# Minibinder substitutions against ribosomal protein uL30

The target was uL30, a protein of the large ribosomal subunit, from an unclassified Candidatus Heimdallarchaeota. Its site combined a largely nonpolar patch of helix and strand with polar and charged residues around the edges. All structures and binding outcomes here came from computation, and none was measured.

Target sequence: MSEDKVNQKAYAIIRLRGTVNRDYNLETTLKLLRLHKPNHCSIYPVNGPLEGMLRKSKDLVTWGEIDADTVEHLLKKRGELPGKQNKLTDEFVKANSEYKGIKDFAKAVASGDAKLTDIPELQPVFRLNPPKKGFKSLKYSTFQGGDLGYRGDEIKSLINRMA

Starting 90-residue binder: GELERKMEEFVRAFRINKVKSVKVYEKGDNATLNVYLKKGTKFTTGLKADFEQLFAYLILESEKNSVMTVYSSKGKELMHLAHKYHKKHQ

The predicted pose of the binder on its target:
Amino acid sequence: MSEDKVNQKAYAIIRLRGTVNRDYNLETTLKLLRLHKPNHCSIYPVNGPLEGMLRKSKDLVTWGEIDADTVEHLLKKRGELPGKQNKLTDEFVKANSEYKGIKDFAKAVASGDAKLTDIPELQPVFRLNPPKKGFKSLKYSTFQGGDLGYRGDEIKSLINRMA
Amino acid sequence: GELERKMEEFVRAFRINKVKSVKVYEKGDNATLNVYLKKGTKFTTGLKADFEQLFAYLILESEKNSVMTVYSSKGKELMHLAHKYHKKHQ
């Protein structure tokens, strides 16, 4: 039975723009959110403090509600552990958490019940490619026909073009 | 104060369940956040990442020069971050 509220899930957040000279404080905070470079993506449970941080960052990022299938795809394709070419595996998730594997963990992340940091050593960032077919505009919000800011469920299609 | 309540809200909202308490001290253009961990907490890479996010929230909400220090239950410094806030006015 569907009981879902769109805002009770997880946001995927993608950094779209590089350093802006006047935004030193915001640059520092984006780096602390693991968004060091354009096309880096992080996932967090939806909550009030996060909403506030995203609004302050709206000119540099895009975000929206991510589903379990997309989280699973990201984890399998882009999930990294410390070290070179050390990919996340079902075995690692099972050994280091209460989850039976990546799919199980992805469901919990997408529902907002788990954080990426709940798996020890999992890098809490996904390094994505530039999107197929490019961006519309990195100067305007999604409401203005560009790519910045909140995009709701459209985040899934953007991630699929970048993964 | 209000900034301390915001830091407490972040800890709760991001489910940083290993935190025993936080304390915030403000003086002039400076904000200091001390985080005290629960007994028996292992300071993992994941927990460090959570605290970097908390520090980002402190910077954005305080708009002040900010310092955060995370302490073990025995008082050992586990993590220290500082940021000099850049004001754009006048």

The binder's second helix lay across target T29, L32, L33 and M53. Its first helix and the following loop reached target P49 and K115, while its C-terminal segment met target Y24 and N25. Each variant was compared with the parent sequence, the best design up to that point. All substitutions were in the binder.

## 1. F14M/K42D

Predicted affinity rose with F14M/K42D, which became the parent sequence. In the first helix, methionine gave up phenylalanine's packing against target Y44, N47 and L50 but kept the backbone hydrogen bond to target K115. Binder F10 gained contact with target P49 and M53, so the flexible methionine may have let the helix settle differently. Loop position 42 stayed off the interface, and neither substitution was tested alone.

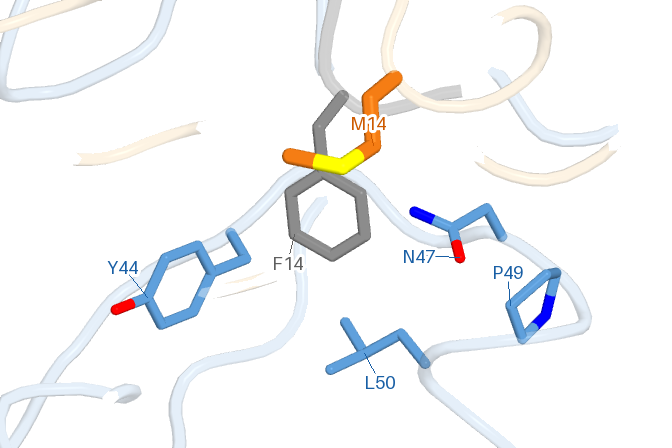
F14M near target Y44, N47, P49 and L50, with the old side chain gray, the new one orange and target residues blue. Dashes in these pictures mark polar contacts in a single prediction; only those that persist from model to model count as bonds in the text.

## 2. L60E/H83M

L60E/H83M was computed to be strongly unfavorable. In the second helix, binder L60 had rested against target L26, T29, M53 and K56. Glutamate kept only K56, forming a salt bridge that probably could not repay the lost nonpolar packing. On the binder's fourth strand, M83 still reached target T28 but lost histidine's contact with target Y24 and hydrogen bond to target N25.

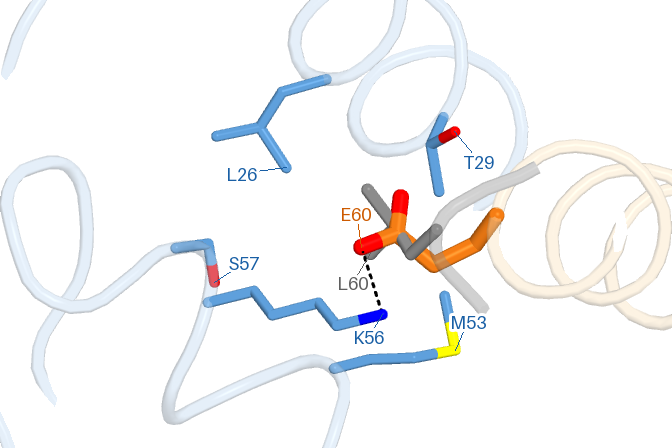
L60E beside target L26, T29, M53 and K56.

## 3. F55H/L60F

With F55H/L60F, predicted affinity fell sharply. The more polar histidine lost binder F55's contact with target L32. Binder F60 left target L26 and T29 for G52 and lost the backbone hydrogen bond to target K56, suggesting that a ring fitted poorly there. Either substitution could have been responsible.

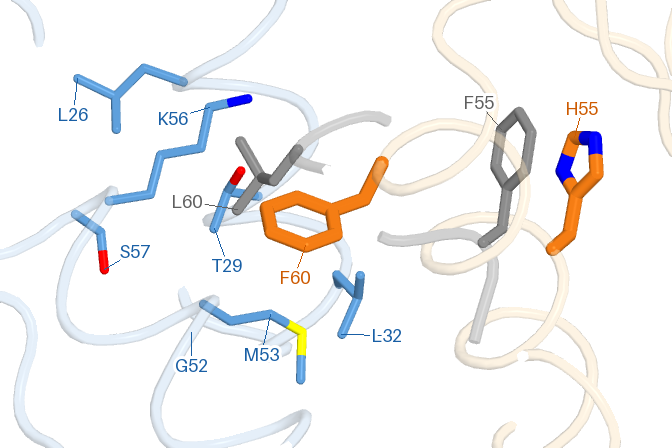
L60F and F55H with target L26, T29, L32, G52, M53 and K56.

## 4. E52L

E52L lowered predicted affinity. Leucine preserved this second-helix position's contact with target L32 but could not replace the salt bridge to target R34. An acid probably suited this spot beside a positive charge.

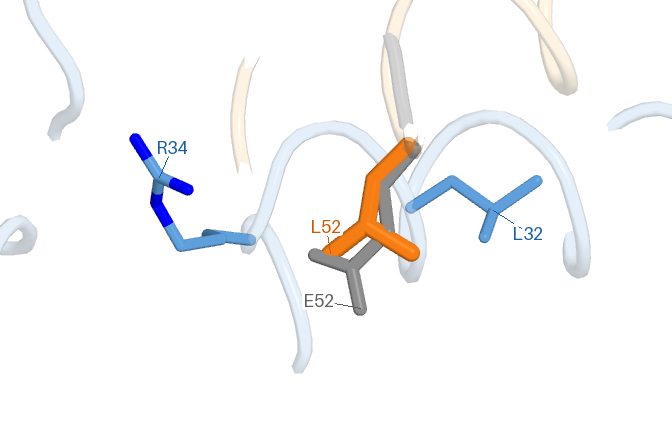
E52L next to target L32 and R34.

## 5. M14K

M14K was computed to be unfavorable. Lysine lay against target N47, and the backbone hydrogen bond to target K115 disappeared. Binder Q53 also lost its packing against target Y44. A positive charge near the target's lysine may have disturbed this region.

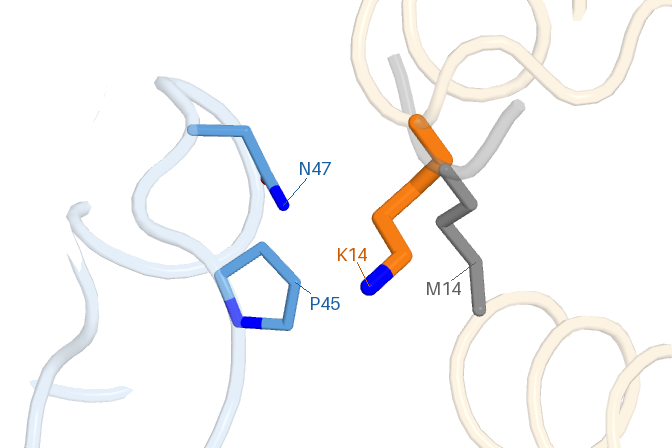
M14K near target P45 and N47.

## 6. F10L/Y85D

Predicted affinity dropped steeply for F10L/Y85D. In the first helix, binder F10 had spanned target N47, P49 and M53, whereas the smaller leucine reached only P49. In the C-terminal loop, aspartate replaced tyrosine's packing against target N25 with a hydrogen bond, while binder H86 lost its backbone bond to that residue. Both substitutions reduced nonpolar surface, a plausible shared cost.

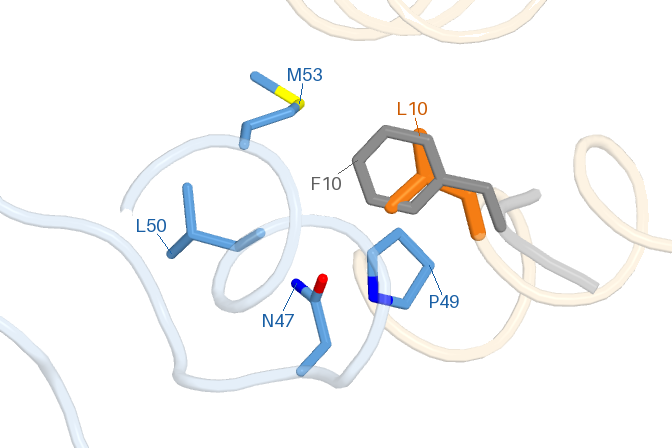
F10L with target N47, P49, L50 and M53.

## 7. I59V/K84Q

The I59V/K84Q variant was computed to be highly unfavorable. Valine, one carbon shorter, lost the contact that binder I59 had made from the second helix to target T29. Loop position 84 only grazed the target with either side chain. The lost packing was the more visible change, but its effect was not isolated.

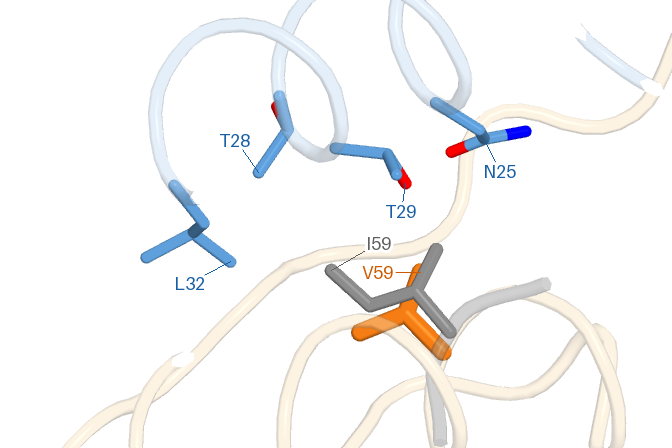
I59V facing target N25, T28, T29 and L32.

## 8. R15H/E63D

R15H/E63D brought a large fall in predicted affinity. Both loop residues had been marginal in the parent sequence, with binder R15 skimming target Q8, G112 and D113, and binder E63 skimming target K56. The shorter replacements kept only a faint approach to Q8. These small contact changes did not explain the size of the fall.

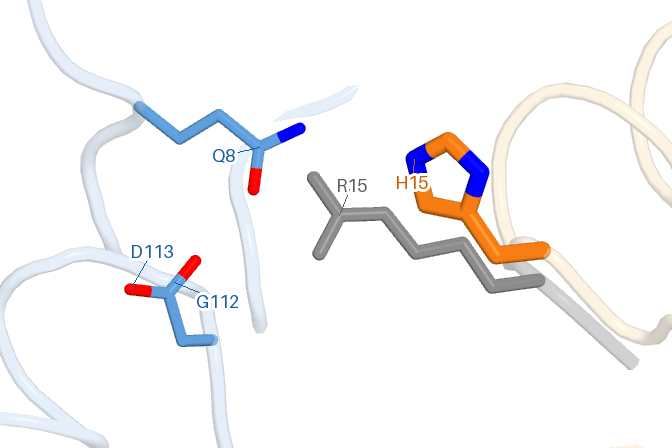
R15H near target Q8, G112 and D113.

## 9. Y57R/K84E

Y57R/K84E was computed to be strongly unfavorable, and the variant could not be placed reliably on the target. From the second helix, binder Y57 had covered target P49 and M53, a nonpolar surface likely ill suited to arginine. The charge reversal at peripheral position 84 may also have contributed.

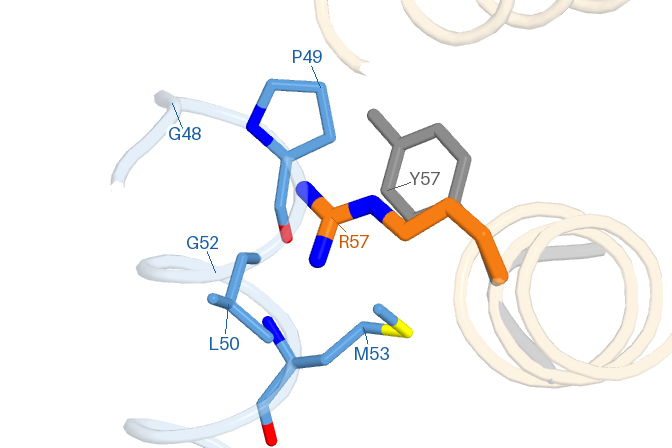
Y57R laid onto the parent sequence's pose, near target P49, L50 and M53.

## 10. A49Y

A49Y raised predicted affinity and was carried forward. In the second helix, alanine had scarcely reached target R34 and T117, while tyrosine lay against both and extended to target P124. The ring probably filled unused space at the edge of the site. Binder M14 also gained contact with target Y44, although binder F10 lost target M53.

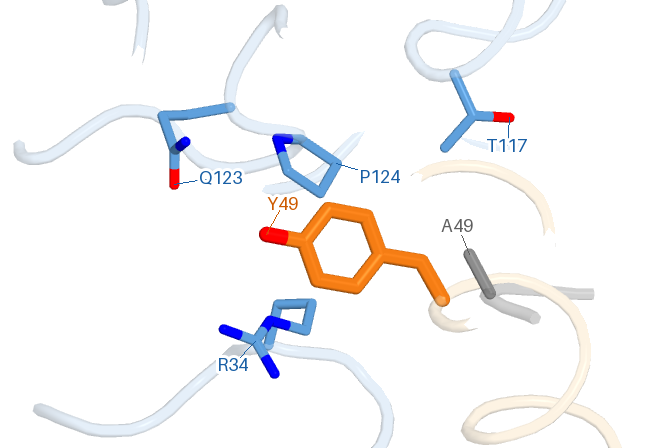
A49Y among target R34, T117, Q123 and P124.

## 11. M14G/Y85M

Predicted affinity was essentially unchanged by M14G/Y85M, so the parent sequence stayed. Glycine lost the contact with target Y44 but retained the backbone hydrogen bond to target K115, and binder R15 lost contacts with target D113 and K115. Methionine, like tyrosine, rested against target N25. Unless the effects canceled, neither original side chain was essential.

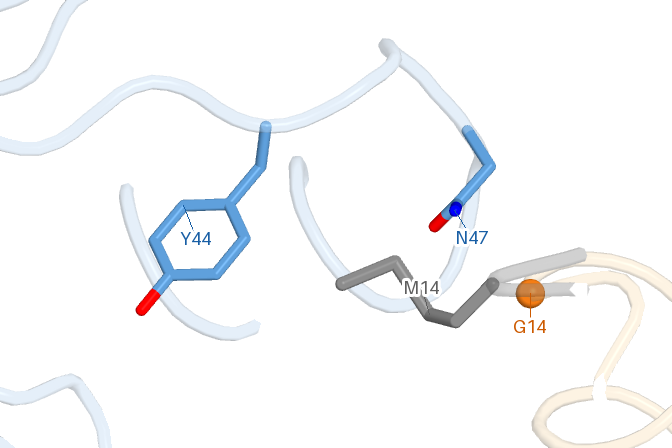
M14G near target Y44 and N47.

## 12. R15K/Y49R

For R15K/Y49R, predicted affinity fell substantially. Binder R15 had hydrogen-bonded to the backbone of target G112 and D113, and through its own backbone to target K115. Lysine, lacking arginine's broad hydrogen-bonding group, only brushed that loop. Binder R49 kept tyrosine's partners but put a positive charge beside target R34, so both substitutions had plausible costs.

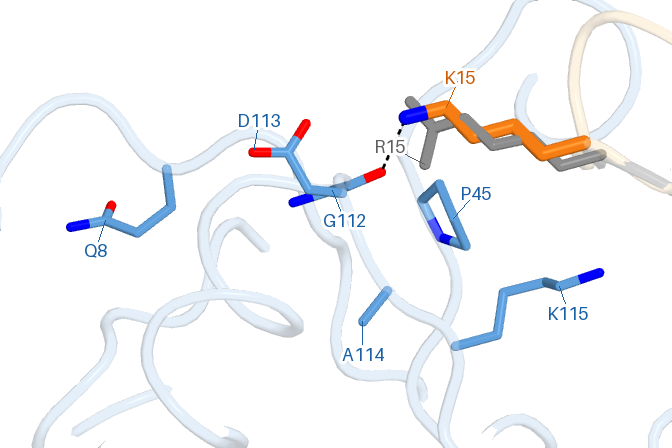
R15K beside target G112, D113, A114 and K115.

## 13. D50F/L60I

D50F/L60I was computed to be about neutral and was not kept. Phenylalanine removed the second helix's salt bridge to target K115 and found no lasting partner. Isoleucine stayed against target T29 and K56 but lost target M53 and the backbone hydrogen bond. New contacts from binder F10 to target N47 and M53 may have compensated.

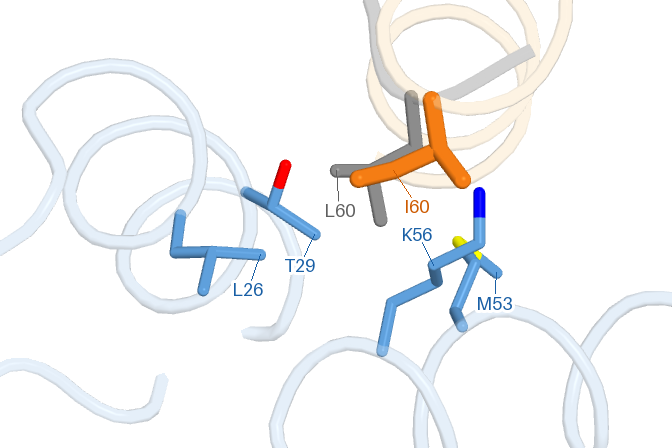
L60I with target L26, T29, M53 and K56.

## 14. K84Q/Y85E

K84Q/Y85E greatly reduced predicted affinity. Position 84 remained marginal, while binder E85 traded packing against target N25 for a hydrogen bond, as aspartate had. Binder F55 and I59 also lost target L32 and T29. An acid at position 85 may have been repelled by nearby target D23, though it was never tested alone.

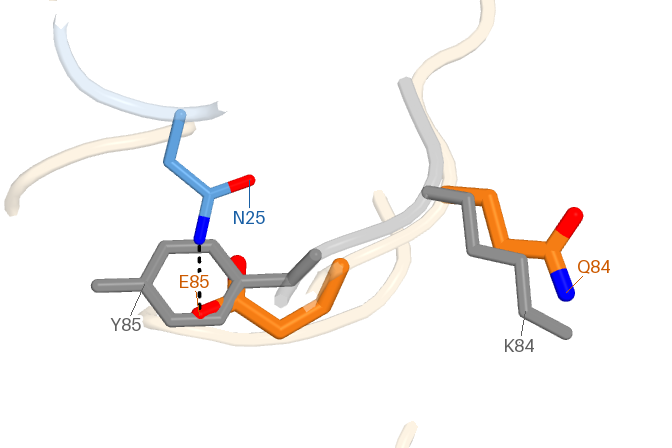
Y85E and K84Q near target N25.

## 15. M7I/Q53P

M7I/Q53P was computed to be favorable and became the parent sequence. Position 7, in the first helix, made no lasting target contact before or after. In the second helix, proline lost glutamine's hydrogen bond to target Y44 but stayed against target L33 and Y44. Binder F10 regained target M53, and binder M14 reached target L50 while losing its bond to target K115. Proline often strains helices, but its compact nonpolar ring may have suited this patch. An indirect effect of M7I could not be excluded.

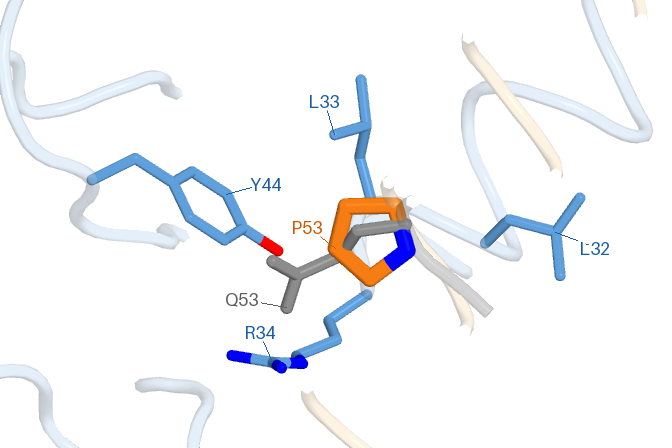
Q53P with target L32, L33, R34 and Y44.

## Final design and target preferences

The best design carried M7I/F14M/K42D/A49Y/Q53P. Its predicted affinity was far above that of the starting binder, and its interface was modelled with confidence.

Final binder sequence: GELERKIEEFVRAMRINKVKSVKVYEKGDNATLNVYLKKGTDFTTGLKYDFEPLFAYLILESEKNSVMTVYSSKGKELMHLAHKYHKKHQ

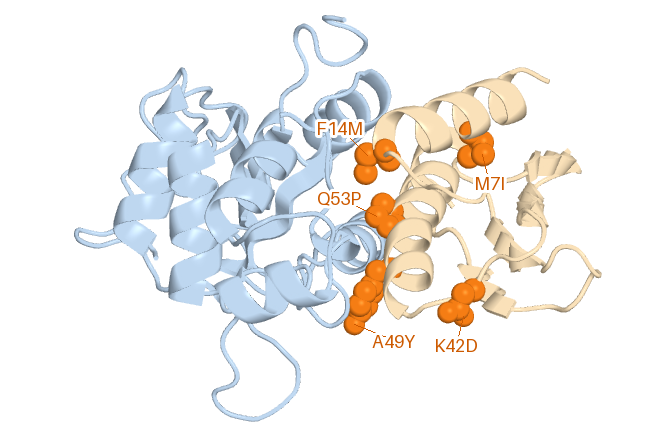
The final complex, with the target pale blue, the binder pale orange and side chains that differ from the start as orange spheres.

The predictions favored a nonpolar center, though most evidence came from paired substitutions. Binder F10 and Y57 covered target P49 and M53, binder F55 and A56 met target L32, and binder P53 met target L33 and Y44. Over target T29, the preference appeared to be for branched aliphatic side chains, with isoleucine at binder position 59 and leucine or isoleucine at 60. The clearest single gain was tyrosine at binder position 49, reaching target T117 and P124.

At the edges, the predictions favored binder R15 by target G112 and D113, binder H83 hydrogen-bonding to target N25, and an uncharged residue such as tyrosine or methionine at binder position 85. Glutamate was preferred to leucine at binder position 52, although binder D50 held the salt bridge to target R34 in the final model.

The predictions argued against lysine at binder position 14 and, less directly, against acids at 60 or 85, a ring at 60, histidine at 55, arginine at 57, smaller side chains at 10 or 59, and replacing binder R15 or K84.